Designing a minibinder against a Sanguibacter DUF3168 protein

The target is a DUF3168 domain-containing protein from Sanguibacter.

Target sequence: MLAHIESIKAALVPLGWQVHYVNVPEPPTFPYVLLWSGTGDPGSEPPLCGPMDDLEAVVGVTVVAGSPEGVLMVQSAVRAVLSPGDARTRLTVAGRAASLKRTGGQTVQVDRDVKIPGTNTSPAFSVDLYDLHSTPAT

Starting binder: SERIRRRAERLLERIRRNPGDVETFAEEHEEIVRMMEREGDDDREALQYLFPAHTLLQLRQYLQAASN

This is the structural model for those sequences.
Amino acid sequence: MLAHIESIKAALVPLGWQVHYVNVPEPPTFPYVLLWSGTGDPGSEPPLCGPMDDLEAVVGVTVVAGSPEGVLMVQSAVRAVLSPGDARTRLTVAGRAASLKRTGGQTVQVDRDVKIPGTNTSPAFSVDLYDLHSTPAT
Amino acid sequence: SERIRRRAERLLERIRRNPGDVETFAEEHEEIVRMMEREGDDDREALQYLFPAHTLLQLRQYLQAASN
């Protein structure tokens, strides 16, 4: 899993926004992209136990910004990199045949119960769900 | 599972209604994630609630300034 997360981060580097996995530094720099992954799928494939295993996972890709408009702008760019047109798209991972496909998205949400320091604005975010497939390359 | 999905959905609702109780909800979020990991399946239906819940809790933990 970690190599796949690193590859997703690497794919997003050219966009120029901060990309984090699970934990965000304090203070975060807005906007940012937050990655979080679910478990693999052992029900239909052998359990994940190393580089020889098949991997099926759900990856959450959250865009956080200082406005709903900022979320939409960044999210559009992220989608175009990871899964243009929601197509299954190759993810370069050493020794793996890996791909991502966006399978779901959520509306933009604003957390009105907090404010970004030094502003009167509340953070906005939206979660996209991606399906990660990865098998050993032979 | 349906059980994990319902817990995740209720957790997100409780987080939205109760902005000041970050630590308790963070503990419950971790418990639900552990339950899902023990089943060994990605539960896409549960994850659609767990991902935004995680984001809300994290933002509130960091920003803690704006409870009205």
């Amino acid at each position: 899993m970690l190599a796949h997360i690193e590859s997703i981060k690497a794919a997003l580097v050219p966009l120029g926004w901060q990309v984090h996995y699970v934990n965000v530094p304090e203070p975060p720099t807005f906007p940012y992209v937050l990655l979080w992954s679910g478990t693999g799928d052992p029900g239909s494939e052998p359990p994940l136990c190393g580089p020889m295993d098949d991997l099926e996972a759900v990856v959450g890709v959250t865009v956080v910004a200082g406005s709903p408009e900022g979320v939409l702008m960044v999210q559009s760019a992220v989608r175009a990199v990871l899964s243009p047109g929601d197509a299954r798209t190759r993810l370069t991972v050493a020794g793996r045949a890996a791909s991502l496909k966006r399978t779901g998205g959520q509306t933009v949400q604003v957390d009105r119960d907090v404010k970004i320091p030094g502003t009167n604005t509340s953070p906005a975010f939206s979660v996209d769900l991606y399906d990660l497939h990865s098998t050993p390359a032979t | 599972s349906e059980r994990i999905r319902r817990r995740a959905e209720r957790l997100l609702e409780r987080i939205r209604r109760n902005p000041g109780d970050v630590e308790t909800f963070a503990e419950e979020h971790e418990e639900i994630v552990r339950m899902m990991e023990r089943e060994g399946d990605d539960d896409r239906e549960a994850l659609q609630y767990l991902f935004p819940a995680h984001t809300l809790l994290q933002l509130r933990q960091y920003l803690q300034a704006a409870s009205n």

All structures and binding outcomes here are computed predictions, not measurements.

The first design models R16I, R44Y, T55I and Q64G, which together appear to impair binding. The binder's Arg16 and Arg44 hydrogen-bond to target Gln109 and Thr103, respectively, and their replacements lose those bonds. Ile55 adds contact with target Val64, apparently too little to compensate.

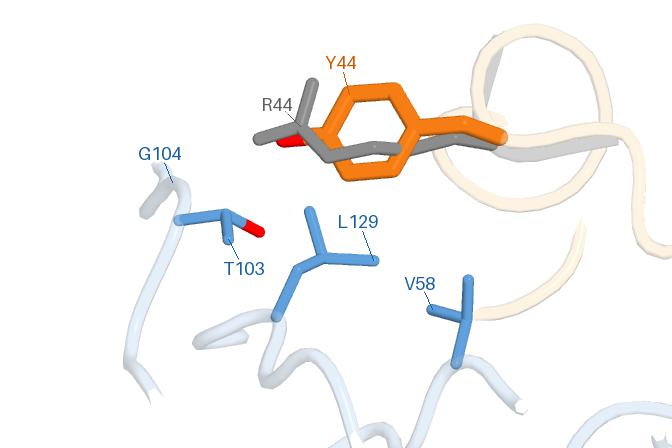
R44Y near target Val58, Thr103 and Leu129, with the old side chain gray, the new one orange and target residues blue. Only one of the repeated predictions is pictured each time, with dashes for its possible hydrogen bonds; the text counts only contacts that most of the models share.

With P19M, Q48M, F51Y and L56K, predicted engagement of the target wanes sharply. In the binder's third helix, Phe51 lies across the target's strands, and Tyr51 gives up its contacts with target Val58 and Val59. Three other binder residues lose target Trp36, a possible cost that Lys56's new salt bridge to target Asp111 does not offset.

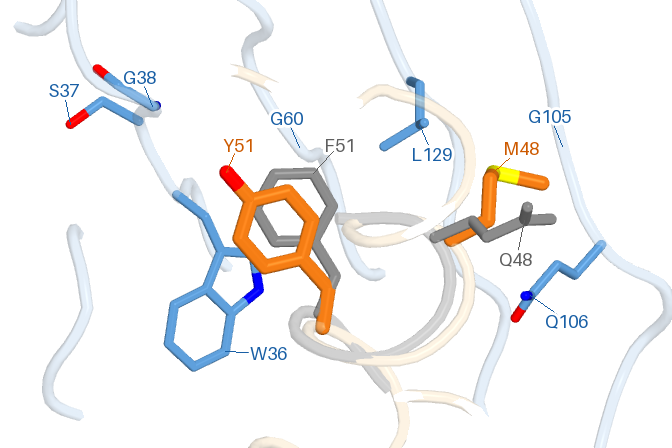
F51Y and Q48M near target Trp36, Gly38 and Gln106.

Predicted binding after F51Q, P52T and H54L is on par with that of the running best, still the starting binder. Gln51 covers less hydrophobic surface but hydrogen-bonds to target Thr62 and the Gly60 backbone, while Thr52 bonds to target Gln106. These polar gains may balance the lost packing.

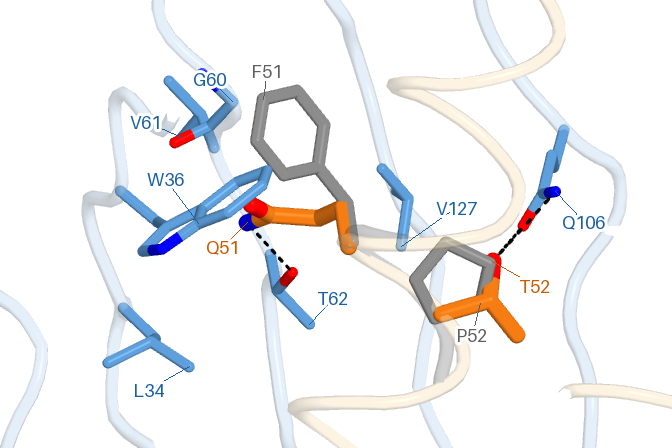
F51Q and P52T near target Trp36, Thr62 and Gln106.

R60K with A66G appears detrimental to binding in the model. Lys60 preserves arginine's salt bridges to target Asp111 and Asp113 but no longer touches target Val114, and Gly66 loses a faint contact with target Lys115. Charge alone may not suffice at position 60, though the glycine could also matter.

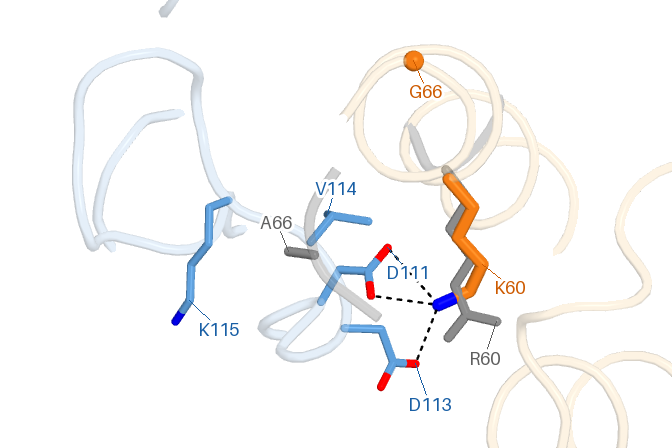
R60K and A66G near target Asp111, Asp113, Val114 and Lys115.

Against the target, D42Y, L50Q, F51W and Q58I make for a much worse predicted binder. The model cannot place it reliably, so its contacts are unknown. The mutations remove side chains from two hydrogen-bonding positions, 42 and 58, and alter both Leu50 and Phe51 beside target Trp36.

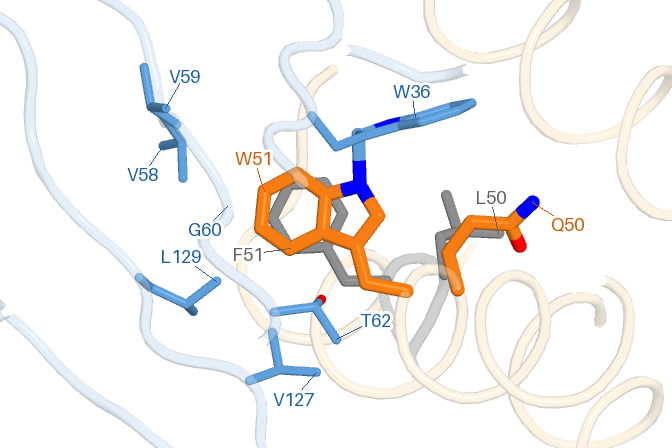
F51W and L50Q near target Trp36, Val58 and Val127.

Next the model takes Q64P and A65P, which appear to enhance binding. These positions, just beyond the third helix, previously made almost no contact. Now Pro64 rests against target Pro117, and the backbones of Pro64 and Ala66 hydrogen-bond to those of target Lys115 and Asp113. Proline restricts backbone motion, so the pair may hold the tail in a suitable shape. Both enter the running best.

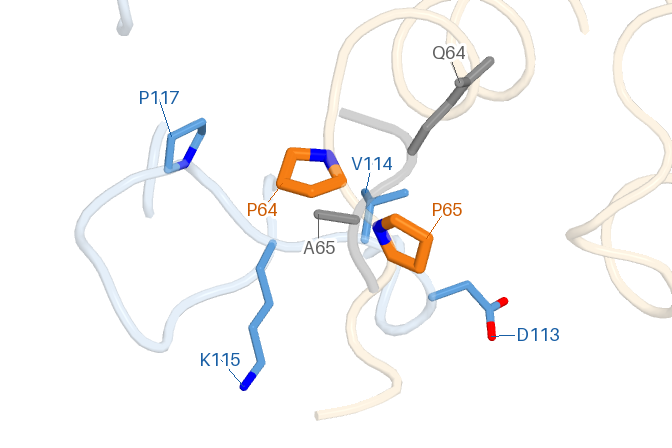
Q64P and A65P near target Asp113, Lys115 and Pro117.

With D42L, L50G, P65F and A66Q, predicted engagement falls steeply, and no dependable bound arrangement emerges. Glycine may weaken the helix, and two mutations alter the newly anchored tail, but no single cause can be identified.

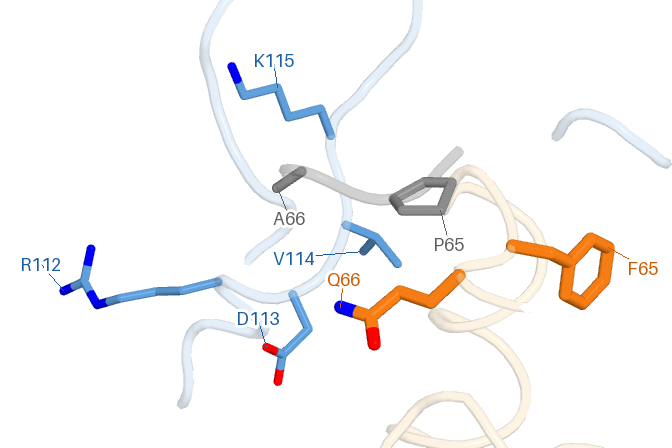
A66Q and P65F, overlaid on the earlier design's pose, near target Asp113, Val114 and Lys115.

Binding after F51Q and P64Y is predicted to be worse than that of the running best. Tyr64 keeps the backbone bond to target Lys115 but loses target Pro117. Gln51 again sheds hydrophobic contacts, this time without gaining hydrogen bonds. Either loss could explain the decline.

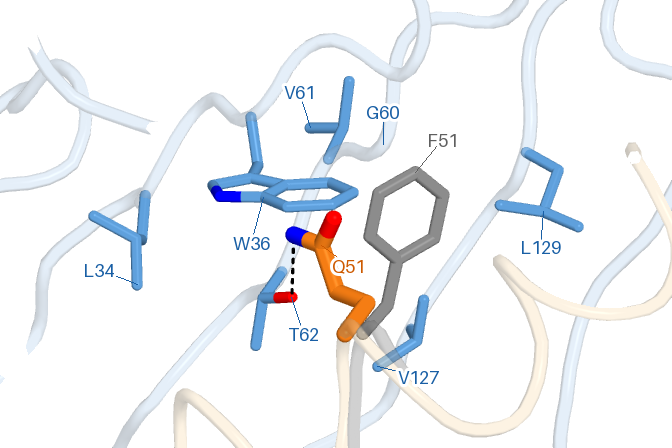
F51Q near target Trp36, Gly60 and Val127.

D42R with Q48F appears inconsequential for predicted binding. In the loop before the third helix, Arg42 trades aspartate's bonds to the target Thr39 and Val58 backbones for one to that of Glu56. Phe48 retains a backbone bond to target Gln106 and adds packing there, so gains and losses may cancel.

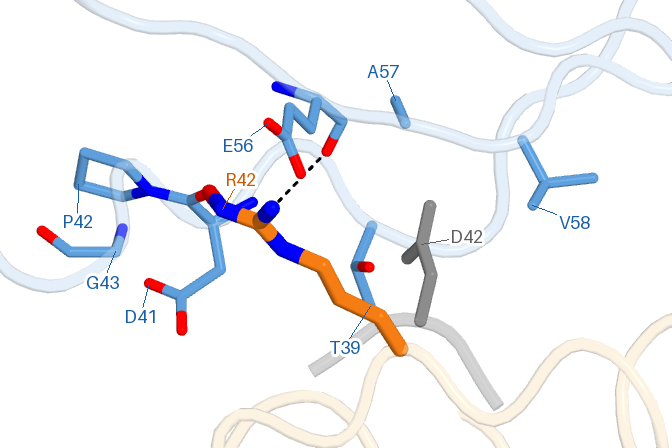
D42R near target Thr39, Glu56 and Val58.

P19R, Q48F, F51T and Y62H make for a better predicted binder. The smaller Thr51 still touches target Trp36, Val127 and Leu129, Phe48 leans on target Gln106, and His62 gains a hydrogen bond to the target Val24 backbone. The unchanged binder His54 also gains target Leu34 and a bond to the Val22 backbone. The helix may be seated better, although no one mutation can take the credit. All four carry forward.

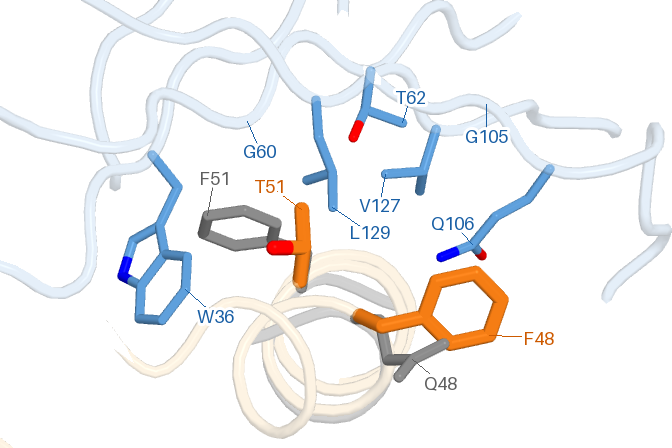
F51T and Q48F near target Trp36, Gln106 and Val127.

Modeled together, E37T, H54E, L56I and Q58E appear to impair binding severely. Glu54 loses histidine's hold on target Val22 and Leu34, Glu58 also loses Leu34, and Ile56 loses target Asp111. Two carboxylates probably suit the hydrophobic patch around Leu34 poorly, since burying charge is costly.

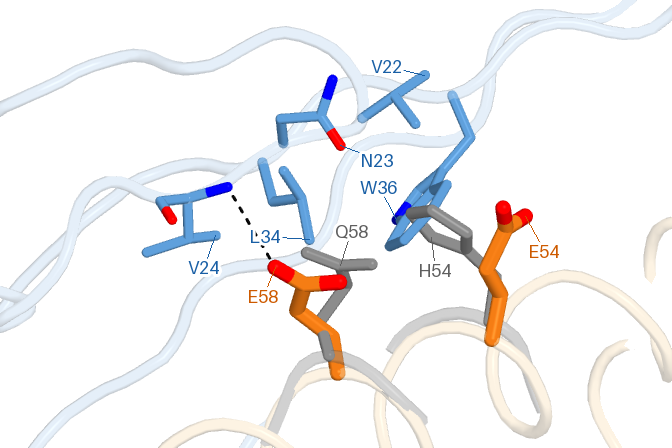
Q58E and H54E near target Val22, Val24, Leu34 and Trp36.

With L47M and P52T, predicted engagement persists essentially unchanged. Met47 extends to target Leu129 and Thr52 hydrogen-bonds to target Gln106, but the binder's Phe48 loses its own bond to Gln106. This looks like an even exchange, and neither mutation is kept.

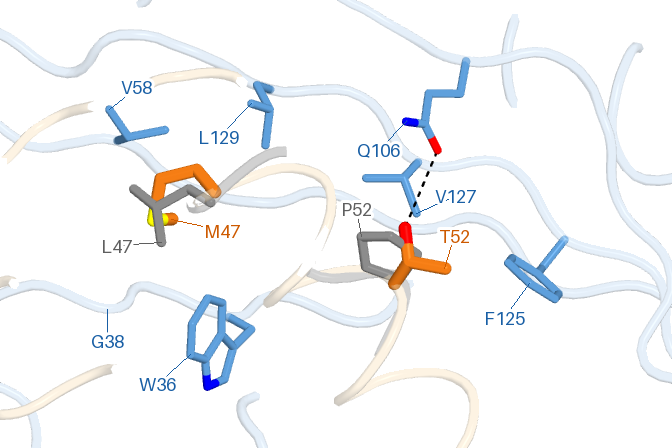
L47M and P52T near target Trp36, Gln106 and Leu129.

Predicted binding after D42S, L47M and L56Y is better than that of the running best. Tyr56 preserves leucine's contacts with target Asp111 and Phe125 while adding a hydrogen bond to target Gln109, plausibly a good use of a ring with a polar tip. Met47 adds target Ser37 and Gly38. Position 42 only grazes the target before and after. All three join the running best.

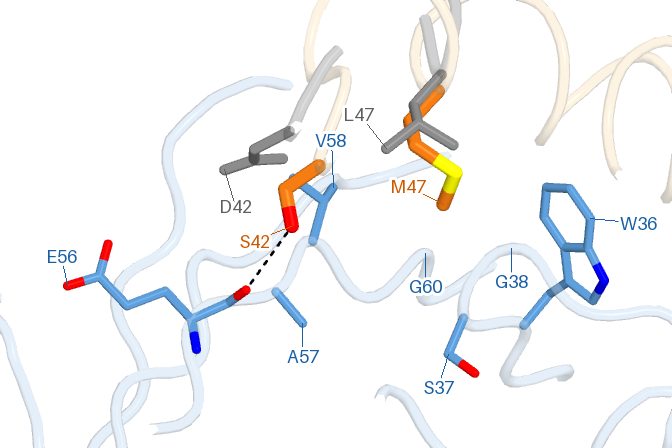
L47M and D42S near target Trp36, Ser37, Gly38 and Ala57.

The combination of S42I, R44P, Y56A and L63R appears highly detrimental to predicted binding. Pro44 forfeits a salt bridge to target Asp131, and Ala56 loses target Gln109 and Phe125. Arg63 bonds to the target Lys115 backbone but abandons leucine's hydrophobic contacts with target Pro28, Phe30, Val114 and Pro123. Binder Pro64 also lets go, so several anchors fail together.

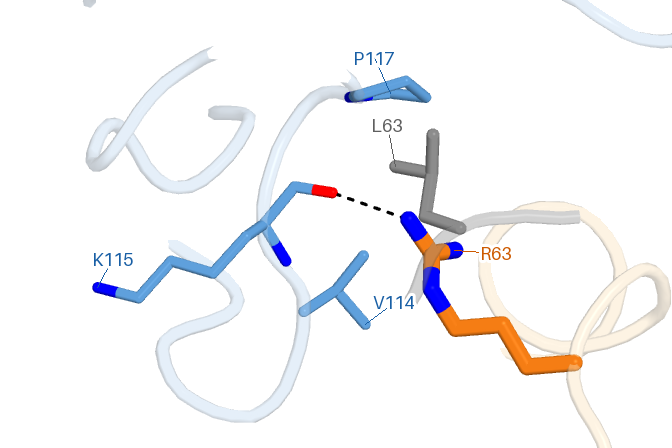
L63R near target Val114, Lys115 and Pro117, with the old binder overlaid on the new pose.

T51H, H54I, L59K and A66L make for a far worse predicted binder, whose position on the target is uncertain. The mutations remove His54 and put a charge where Leu59 met target Pro123 and Phe125. Both are plausible liabilities, but there are no reliable contacts to check.

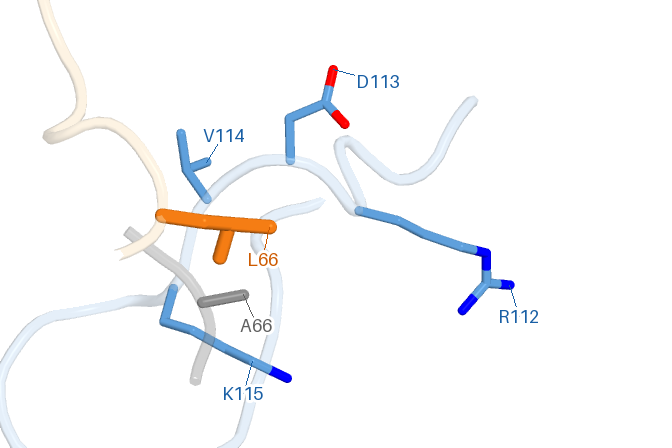
A66L near target Asp113, Val114 and Lys115.

Here the model tests R44Y, T51M and R60N, which appear to impair binding greatly. Met51 touches more of the target's strands than threonine does, but Tyr44 loses the salt bridge to target Asp131 and Asn60 loses those to Asp111 and Asp113. Extra packing apparently cannot replace these charge pairs.

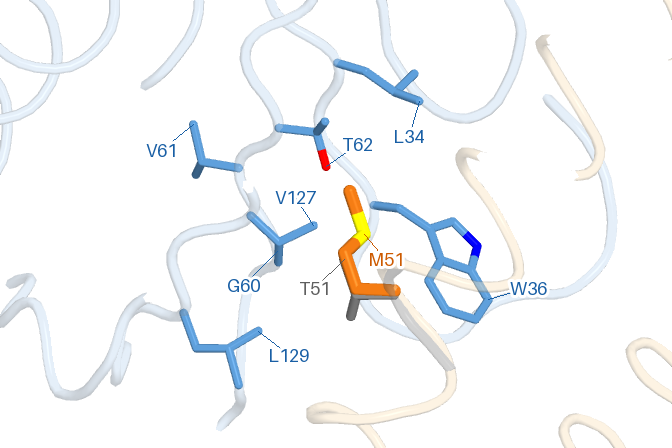
T51M near target Leu34, Trp36, Thr62 and Val127.

With R10S, H29F and H54L, predicted engagement wanes. Position 10 makes no steady contact, and Phe29 touches target Trp36 as histidine did. Leu54 loses target Val22 and Leu34, while binder Gln58 loses target Val24. H54L was tolerated in an earlier combination, perhaps because His54 then had no hydrogen bond to lose.

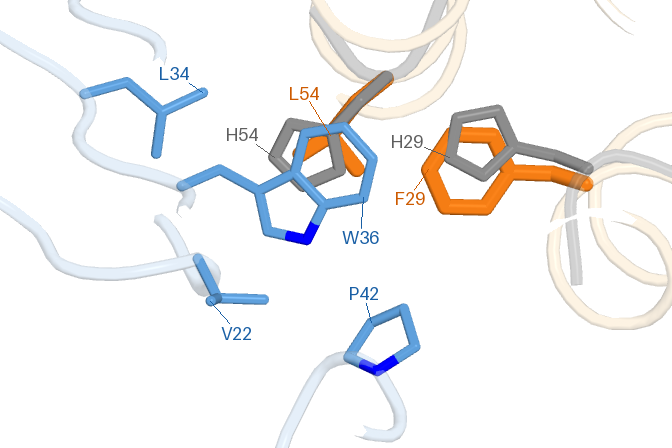
H54L and H29F near target Val22, Leu34 and Trp36.

The best design overall, predicted to bind far better than the start, carries P19R, D42S, L47M, Q48F, F51T, L56Y, Y62H, Q64P and A65P.

Final binder: SERIRRRAERLLERIRRNRGDVETFAEEHEEIVRMMEREGDSDREAMFYLTPAHTYLQLRQHLPPASN

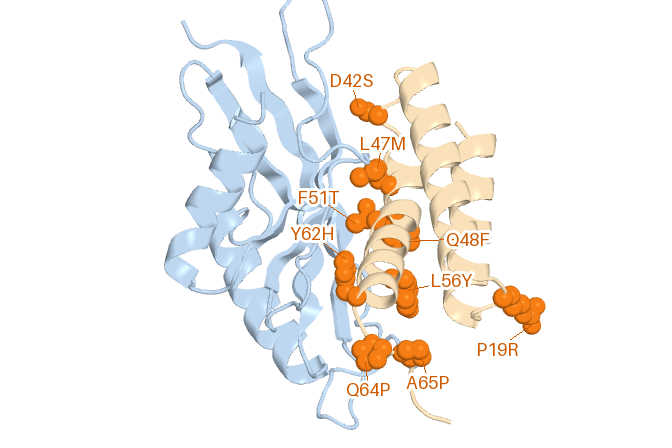
The final complex, with the target pale blue, the binder pale orange and side chains that differ from the start as orange spheres.

The predictions favor a helix laid across the target's strands, with polar anchors around a largely hydrophobic center. Because mutations came in groups, individual preferences remain inferences. Binder Met47, Leu50 and Thr51 cover target Trp36, Phe48 meets target Gln106, and Leu59 and Leu63 supply nonpolar contact around target Pro123. At 51, modest threonine is enough, and more contact need not help.

Among the polar anchors, the models favor binder His54, Gln58 and His62 against the backbone of target Val22 and Val24, and Tyr56 reaching target Gln109. They also favor arginine at 44 for target Asp131 and at 60 for target Asp111 and Asp113. Prolines at 64 and 65 with alanine at 66 suit the target loop from Asp113 to Pro117.

The predictions argue against replacing those arginines, placing acids at 54 and 58, putting positive charge at 56, 59 or 63, or using large hydrophobic residues at 42.